User: The target is an HPr family phosphocarrier protein from Lachnospiraceae: MKNMNIYLNTPEDAINFVSTVSKVPYEADLSYGHCMVDAKSILGVLGMAVRKKAKLTIYGEKNMDEVAKELKRYAA
The starting antibody Fv is: VH: EVQLQQSGAELVRPGASVKLSCTASGFTFTDHLIHWVKQRPEQGLEWIGRILPADGITEYDPSFQGKATITADTSSNTAYLELSSLTSEDTAVYYCTRFFRSLEYKRDYWGQGTSVTVSS VL: DIQMTQSPASLSASVGETVTITCRASGNLNNELAWYQQKQGKSPQLLVYNANNLADGVPSRFSGSGSGTQYSLKINSLQPEDFGSYYCQHKDAFNRYTFGGGTKLEVK

Predicted complex (target, then binder):
């Protein structure tokens, strides 16, 4: 399981983030406070996480090297 | 090889409870969501809920609140589904599963199913 | 809450025929739709995710299509192993799952 804090500054960041997370072969959640949404859902991410420090949780660990590098641009 | 091995068939009386098991192998049990799905005879699939074994955090479909309780034992790599106050509507096959939702391919993994029969 | 209506409920077809199964939703699914196959006495298996992507190991005779509120699964040139039940599935932004009512595909 992988966890990281992320920050999406613009709606375009959210779109690109969802595209990147969608490459992950595992389920993934994005949480802020008591809210949790599917990190692969553009509607959920746009509605919850733009201009907020949120936690990405990925429920798996293998085959993550390239996606993890791409995700670092969103690290908070 | 990822496997989800479920417990054997159950014949139970109305009003009783039953606890089904799903033992995982071939992956890090604590790091993956485990889901439960119900299938009544000659009917479709119903999602019951899910658990993250590492933290014991659950989510349920609203229609299964109060009916289903999902737990996990990380020392035995086993998830459980407990069904309470059984009625004939609970007669079904119950699956545990690990879903995938990525463009990168591995198949989803399902247990073989556990048949529960509620008879008076 | 999104409701999904799958049609037809049952379908008879011969080997070599092409069939299409539809899933209609009460609201926009934003391509968050999967298709599952279940053969008699077996566990379900993923066929299609995100409306139009084939899962690993799925033959190319299967294809998913659609957007918004209407989605389809097409099976070209049916093979004997394709008979069984088919389900659409939606996952909402709150990680809750809904299955369609299913389509039973039987040999004619």
């Amino acid at each position: 399981m992988k966890n990281m804090n992320i920050y999406l500054n613009t709606p375009e960041d959210a779109i690109n983030f969802v595209s990147t997370v969608s490459k992950v072969p595992y389920e993934a959640d994005l949480s802020y406070g008591h809210c949790m949404v599917d990190a692969k859902s553009i509607l959920g991410v746009l509605g919850m996480a733009v201009r907020k420090k949120a936690k990405l949780t990925i429920y798996g660990e293998k085959n993550m090297d390239e996606v993890a590098k791409e995700l670092k641009r969103y690290a908070a | 090889e990822v496997q989800l091995q479920q417990s054997g068939a159950e014949l139970v009386r109305p009003g009783a409870s039953v606890k089904l098991s799903c033992t995982a192998s071939g992956f890090t049990f604590t790091d993956h969501l485990i889901h439960w799905v119900k299938q009544r005879p000659e009917q479709g699939l119903e999602w019951i809920g899910r658990i993250l074994p590492a933290d014991g955090i659950t989510e349920y479909d609203p229609s299964f609140q109060g009916k289903a309780t999902i737990t996990a034992d990380t020392s035995s790599n086993t998830a459980y589904l407990e069904l309470s106050s059984l009625t004939s509507e609970d007669t079904a096959v119950y699956y545990c599963t690990r879903f995938f939702r990525s463009l990168e391919y591995k198949r989803d993994y399902w247990g073989q199913g556990t048949s529960v029969t509620v008879s008076s | 809450d999104i409701q999904m209506t799958q049609s037809p409920a049952s379908l008879s077809a011969s080997v070599g025929e092409t069939v299409t199964i539809t899933c209609r939703a009460s609201g926009n699914l934003n391509n968050e739709l999967a298709w599952y196959q279940q053969k008699q006495g077996k566990s379900p298996q993923l066929l299609v995710y995100n409306a139009n992507n084939l899962a690993d190991g799925v033959p190319s005779r299967f294809s998913g299509s659609g957007s918004g509120t209407q989605y389809s699964l097409k099976i070209n040139s049916l093979q004997p192993e394709d008979f069984g039940s088919y389900y659409c599935q939606h996952k909402d932004a709150f990680n809750r799952y809904t299955f369609g009512g299913g389509t039973k595909l039987e040999v004619k």
Where do they meet?

Advisor: The site spans target P25 to D29, M36 to G44 and Y59 to K62, plus M1, and includes the acidic E27, D29, D38 and E61. Antibody residues carry HC or LC (heavy or light chain), numbered sequentially along each; unprefixed residues are the target's. All structures and binding effects here are computed, with no experimental test.

User: If we make HC S102L and LC K91E, do we lose affinity?

Advisor: Yes, predicted affinity falls sharply. HC S102 in CDR-H3 rests on P25, and LC K91 in CDR-L3 forms a salt bridge with D38. The variant has no reliable pose. Glutamate would repel D38, though leucine may share the blame.

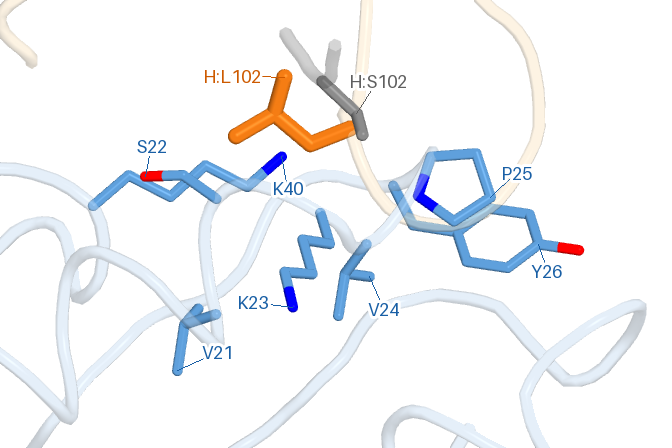
HC S102L on the parent's pose near P25 and Y26, with the old side chain gray, the new orange and target residues blue. Throughout, dashed lines are the polar contacts of just the one model drawn; the description keeps to bonds found in a majority of the models.

User: Do HC D31T and HC R50V favour or disfavour binding?

Advisor: They strongly disfavour predicted binding. HC D31 in CDR-H1 hydrogen-bonds to the M1 and G60 backbones, and HC R50 in CDR-H2 pairs with D29. No convincing complex emerges, plausibly in part because valine cannot balance D29's charge.

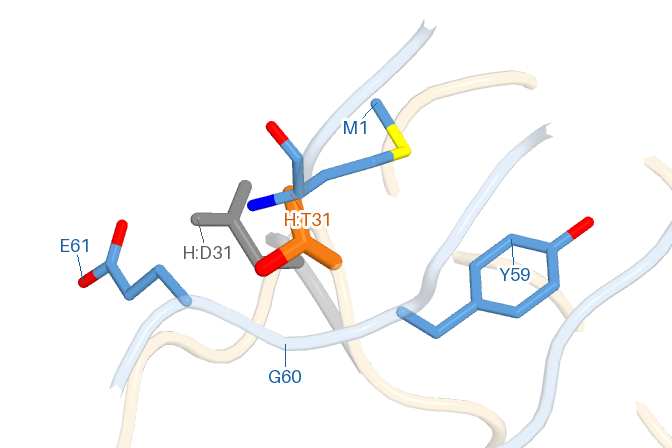
HC D31T on the parent's pose, near M1, G60 and E61.

User: With HC H35L and HC R50H, is binding stronger or weaker?

Advisor: Weaker, by prediction. HC H35 hydrogen-bonds to E27, which leucine's side chain cannot do, and histidine at HC 50 is shorter than arginine and mostly neutral. The pose is uncertain, but both acids probably lose a partner.

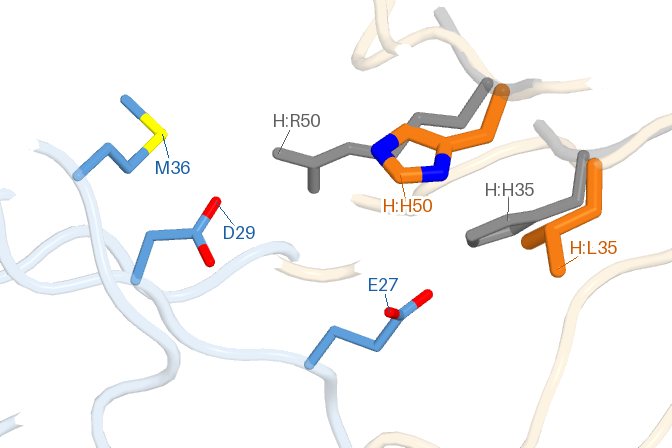
HC H35L and HC R50H on the parent's pose, near E27 and D29.

User: Is complex formation favoured or disfavoured by HC F100P and HC S102D?

Advisor: Heavily disfavoured in the model. These CDR-H3 residues lie against Y26 and P25 respectively, and the variant finds no clear placement. Proline removes an aromatic surface and may distort the loop, while aspartate puts charge by a nonpolar ring.

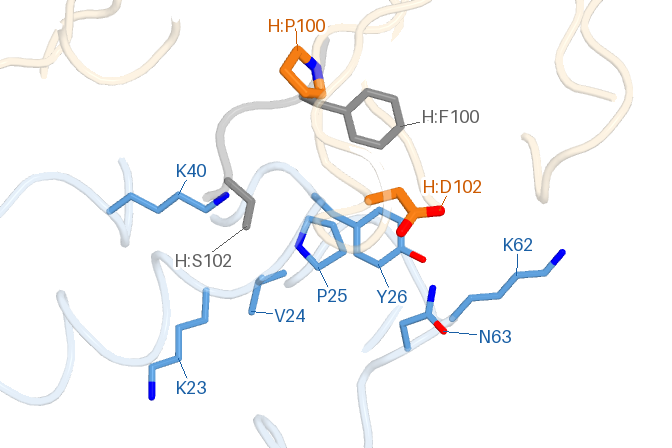
HC F100P and HC S102D on the parent's pose, near P25 and Y26.

User: What is expected of HC L33Q with LC F94S?

Advisor: Binding is likely impaired relative to the parent. HC L33 sits against E27 and Y59, and LC F94 covers V37. Polar replacements presumably give up hydrophobic packing, though no dependable pose shows this.

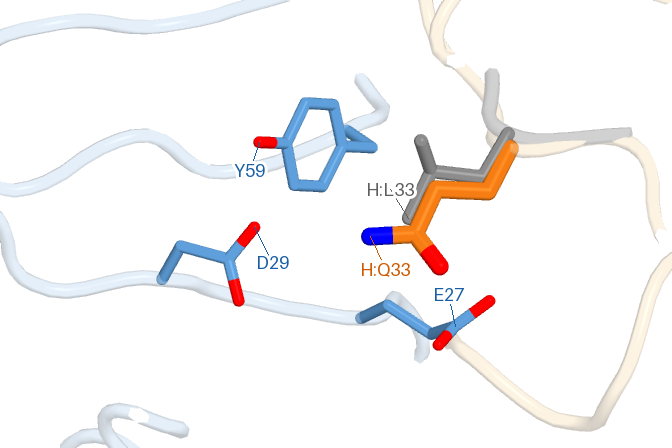
HC L33Q on the parent's pose, near E27 and Y59.

User: Might HC T28I with HC R101G bind more poorly?

Advisor: No, it should bind much better, and it becomes the parent. HC T28 hydrogen-bonds to E61; isoleucine packs against E61 and bonds to it through the backbone. HC R101 only grazes E27 and K40, and glycine brushes P25 and Y26. HC H32 also gains a hydrogen bond to E61, and HC L103 settles on P25. Shedding the arginine may let CDR-H3 seat better, but neither mutation is tested alone.

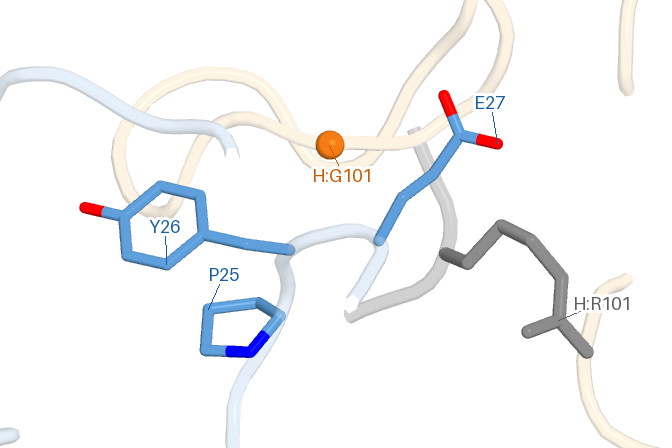
HC R101G near P25, Y26 and E27, with the old binder laid onto the new pose.

User: Do HC D31N and LC D92Y cost affinity?

Advisor: Yes, a great deal, as predicted. Asparagine loses HC D31's hydrogen bond to M1 and its packing on M1 and E61. LC D92 skims D38, tyrosine makes no lasting contact, and LC N95 stops packing on D38. Removing acids near an acidic surface evidently need not help.

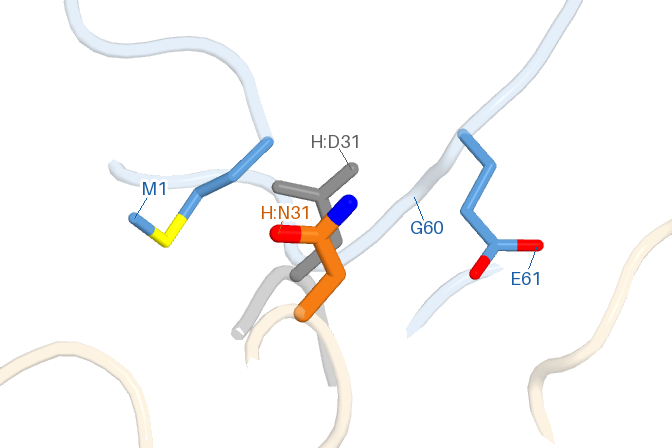
HC D31N near M1, G60 and E61.

User: Comment on how HC G101K and HC L103I affect binding.

Advisor: They are predicted to disfavour it greatly. In the parent, HC G101 lightly meets P25 and Y26, while HC L103 packs on both and on N63. The variant's placement is unresolved; lysine may crowd the loop.

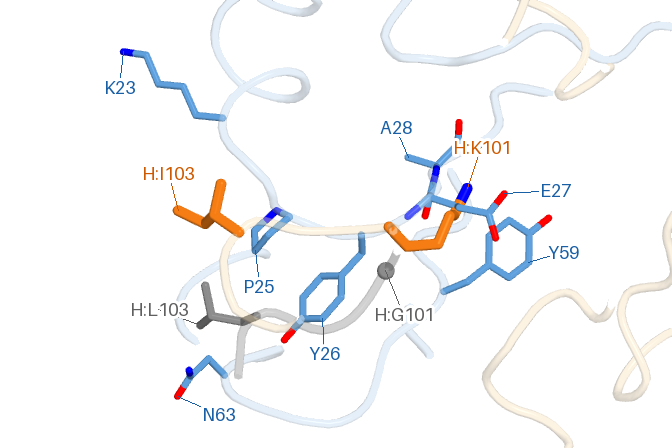
HC G101K and HC L103I on the parent's pose, near P25, Y26 and N63.

User: Stronger or weaker with HC F27Y and HC L33A?

Advisor: Much weaker in the prediction, with no trustworthy pose. HC F27 hardly reaches E61, so tyrosine's effect is unclear. Alanine is probably too small to replace HC L33 against E27 and Y59.

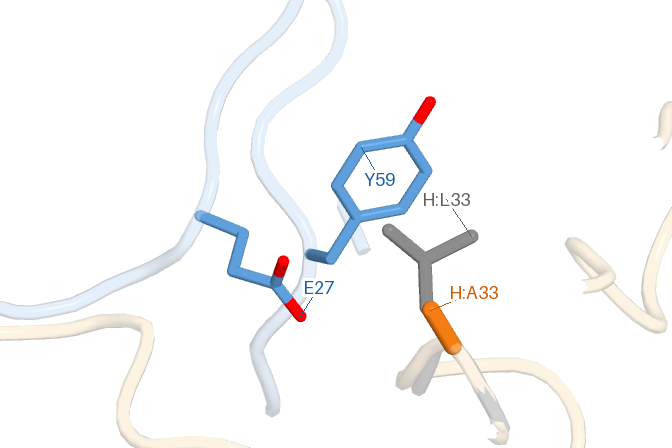
HC L33A on the parent's pose, near E27 and Y59.

User: Do HC G101K and HC L103T favour complex formation?

Advisor: No, the model strongly disfavours it and again leaves the pose unsettled. Threonine offers P25 and Y26 less surface than leucine. The lysine shared with round 8 is a suspect, although both replacements at HC 103 are also beta-branched.

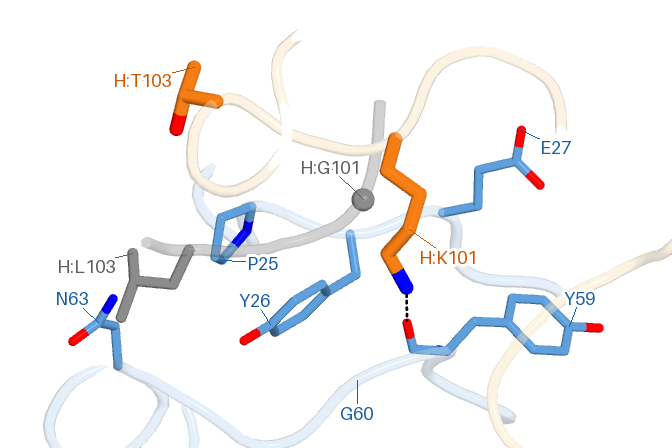
HC G101K and HC L103T near P25, Y26 and N63.

User: How should HC T30Q with HC G101F compare with the parent?

Advisor: Binding is likely far poorer. Neither residue at HC 30 holds a target contact. Phenylalanine reaches E27 and K40, and HC H32 packs on E61, but LC N95 loses its packing on D38. The ring may intrude among charged groups; the contacts alone don't explain so large a drop.

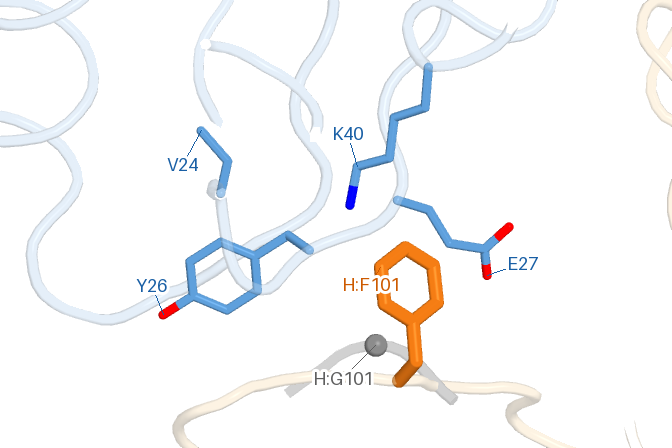
HC G101F near Y26, E27 and K40, with the old binder laid onto the new pose.

User: Might HC L33F with LC A93N bind less well?

Advisor: Yes, much poorer binding is expected, and no firm pose forms. Phenylalanine may overfill leucine's space by E27 and Y59. LC A93 makes a backbone-to-backbone hydrogen bond with D38, a close approach that asparagine could disturb.

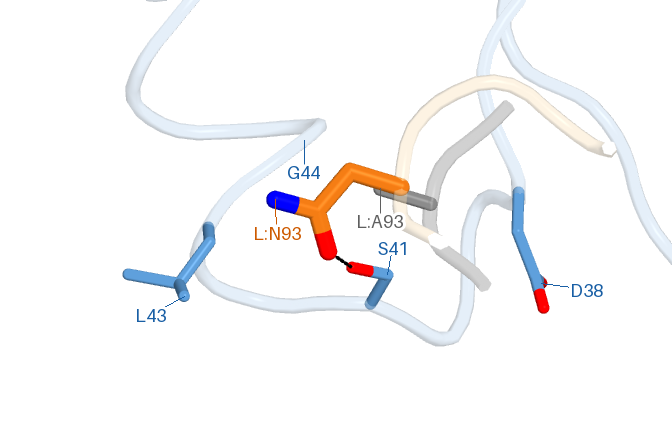
LC A93N near D38, S41 and L43.

User: If we make HC I28Y and LC Y97F, is affinity lost?

Advisor: Yes, computed affinity drops steeply, and the docking is uncertain. Tyrosine may fit E61 less well than isoleucine, while phenylalanine lacks the hydroxyl through which LC Y97 can bond to E27.

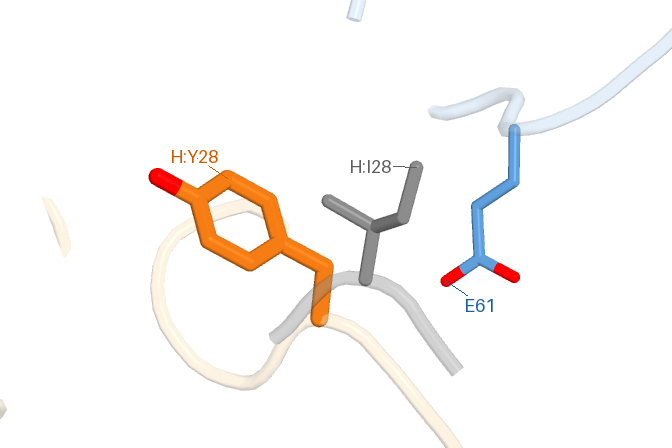
HC I28Y near E61.

User: Do HC L103S and LC K91L favour or disfavour binding?

Advisor: They strongly disfavour modelled binding. In the parent, LC K91 bridges to E27 and packs on D38. The variant docks differently: LC L91 meets T10, P11 and R51, and HC S103 leaves P25, Y26 and N63 to graze R73. Losing the lysine's charge may unmoor the original pose.

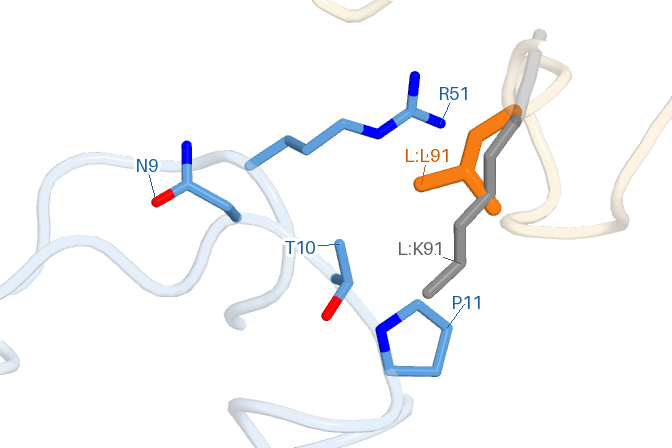
LC K91L near T10, P11 and R51, with the old binder laid onto the new pose.

User: Which word fits binding with HC H32Q and HC L103I: stronger or weaker?

Advisor: Weaker, by a wide predicted margin. Glutamine loses HC H32's packing on G60 and its bond to E61, and isoleucine keeps only P25. HC I28 also lets go of E61, and LC N95 of D38, suggesting that the loosening spreads.

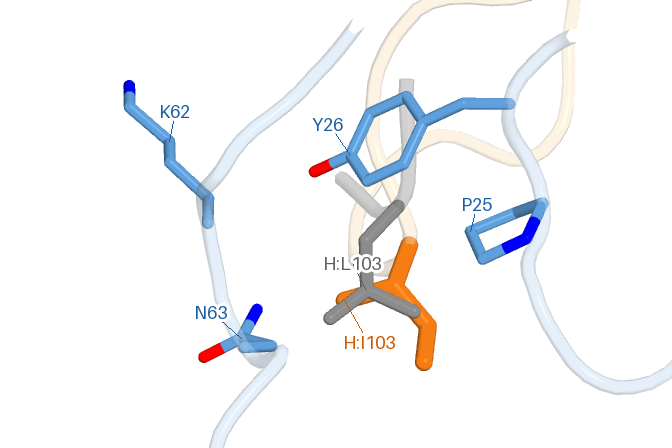
HC L103I near P25, Y26 and N63.

User: Is complex formation favoured or disfavoured by HC L103D and LC E32R?

Advisor: Favoured, according to the model, and both mutations are kept. LC E32 in CDR-L1 sits near the like-charged D38; arginine instead forms a salt bridge with it and packs on K40 and S41. Aspartate gives up HC L103's packing and only skirts Y26 and K62. The charge reversal is the likelier cause, though it isn't isolated.

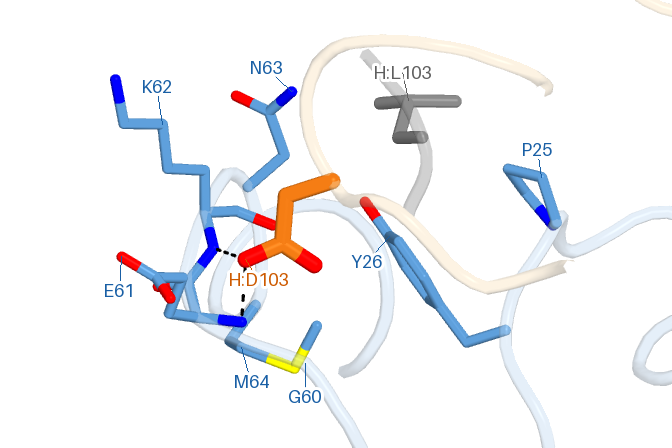
HC L103D near P25, Y26, K62 and N63.

User: Which design is best overall?

Advisor: The one carrying HC T28I, HC R101G, HC L103D and LC E32R: VH: EVQLQQSGAELVRPGASVKLSCTASGFIFTDHLIHWVKQRPEQGLEWIGRILPADGITEYDPSFQGKATITADTSSNTAYLELSSLTSEDTAVYYCTRFFGSDEYKRDYWGQGTSVTVSS VL: DIQMTQSPASLSASVGETVTITCRASGNLNNRLAWYQQKQGKSPQLLVYNANNLADGVPSRFSGSGSGTQYSLKINSLQPEDFGSYYCQHKDAFNRYTFGGGTKLEVK
It is predicted to bind far better than the start, with moderate confidence in its interface.

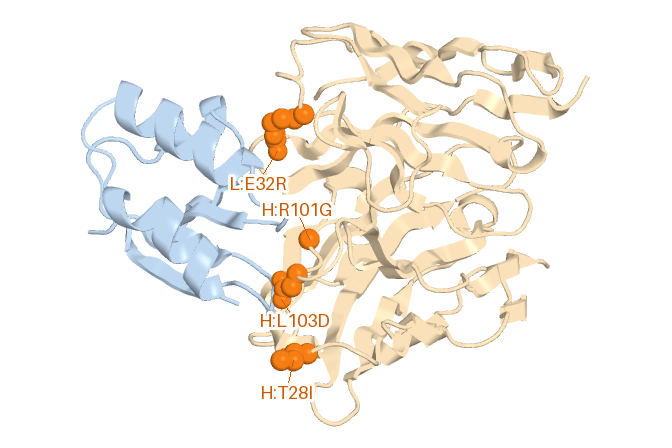
The final complex, target pale blue and binder pale orange, with side chains that differ from the start as orange spheres.

User: What does this target want from a binder?

Advisor: The predictions favour positive partners for its acids: HC R50 for D29, LC K91 for E27 and D38, and LC R32 for D38. HC E104 pairs with K62. Hydrogen bonds come from HC H35 and LC Y97 to E27, LC N95 to D29, HC H32 to E61, HC D31 to M1, and LC A93's backbone to D38.

They also favour hydrophobic packing by HC I28 on E61, HC L33 and HC L52 on Y59, HC F100 on P25 and LC F94 on V37, with glycine at HC 101. HC 103 apparently need not be hydrophobic.

They disfavour bulk at HC 101, replacing the leucine at HC 33, acids facing D38, and stripping E27 or D29 of partners. Since every round changes two residues, each single-position preference remains an inference.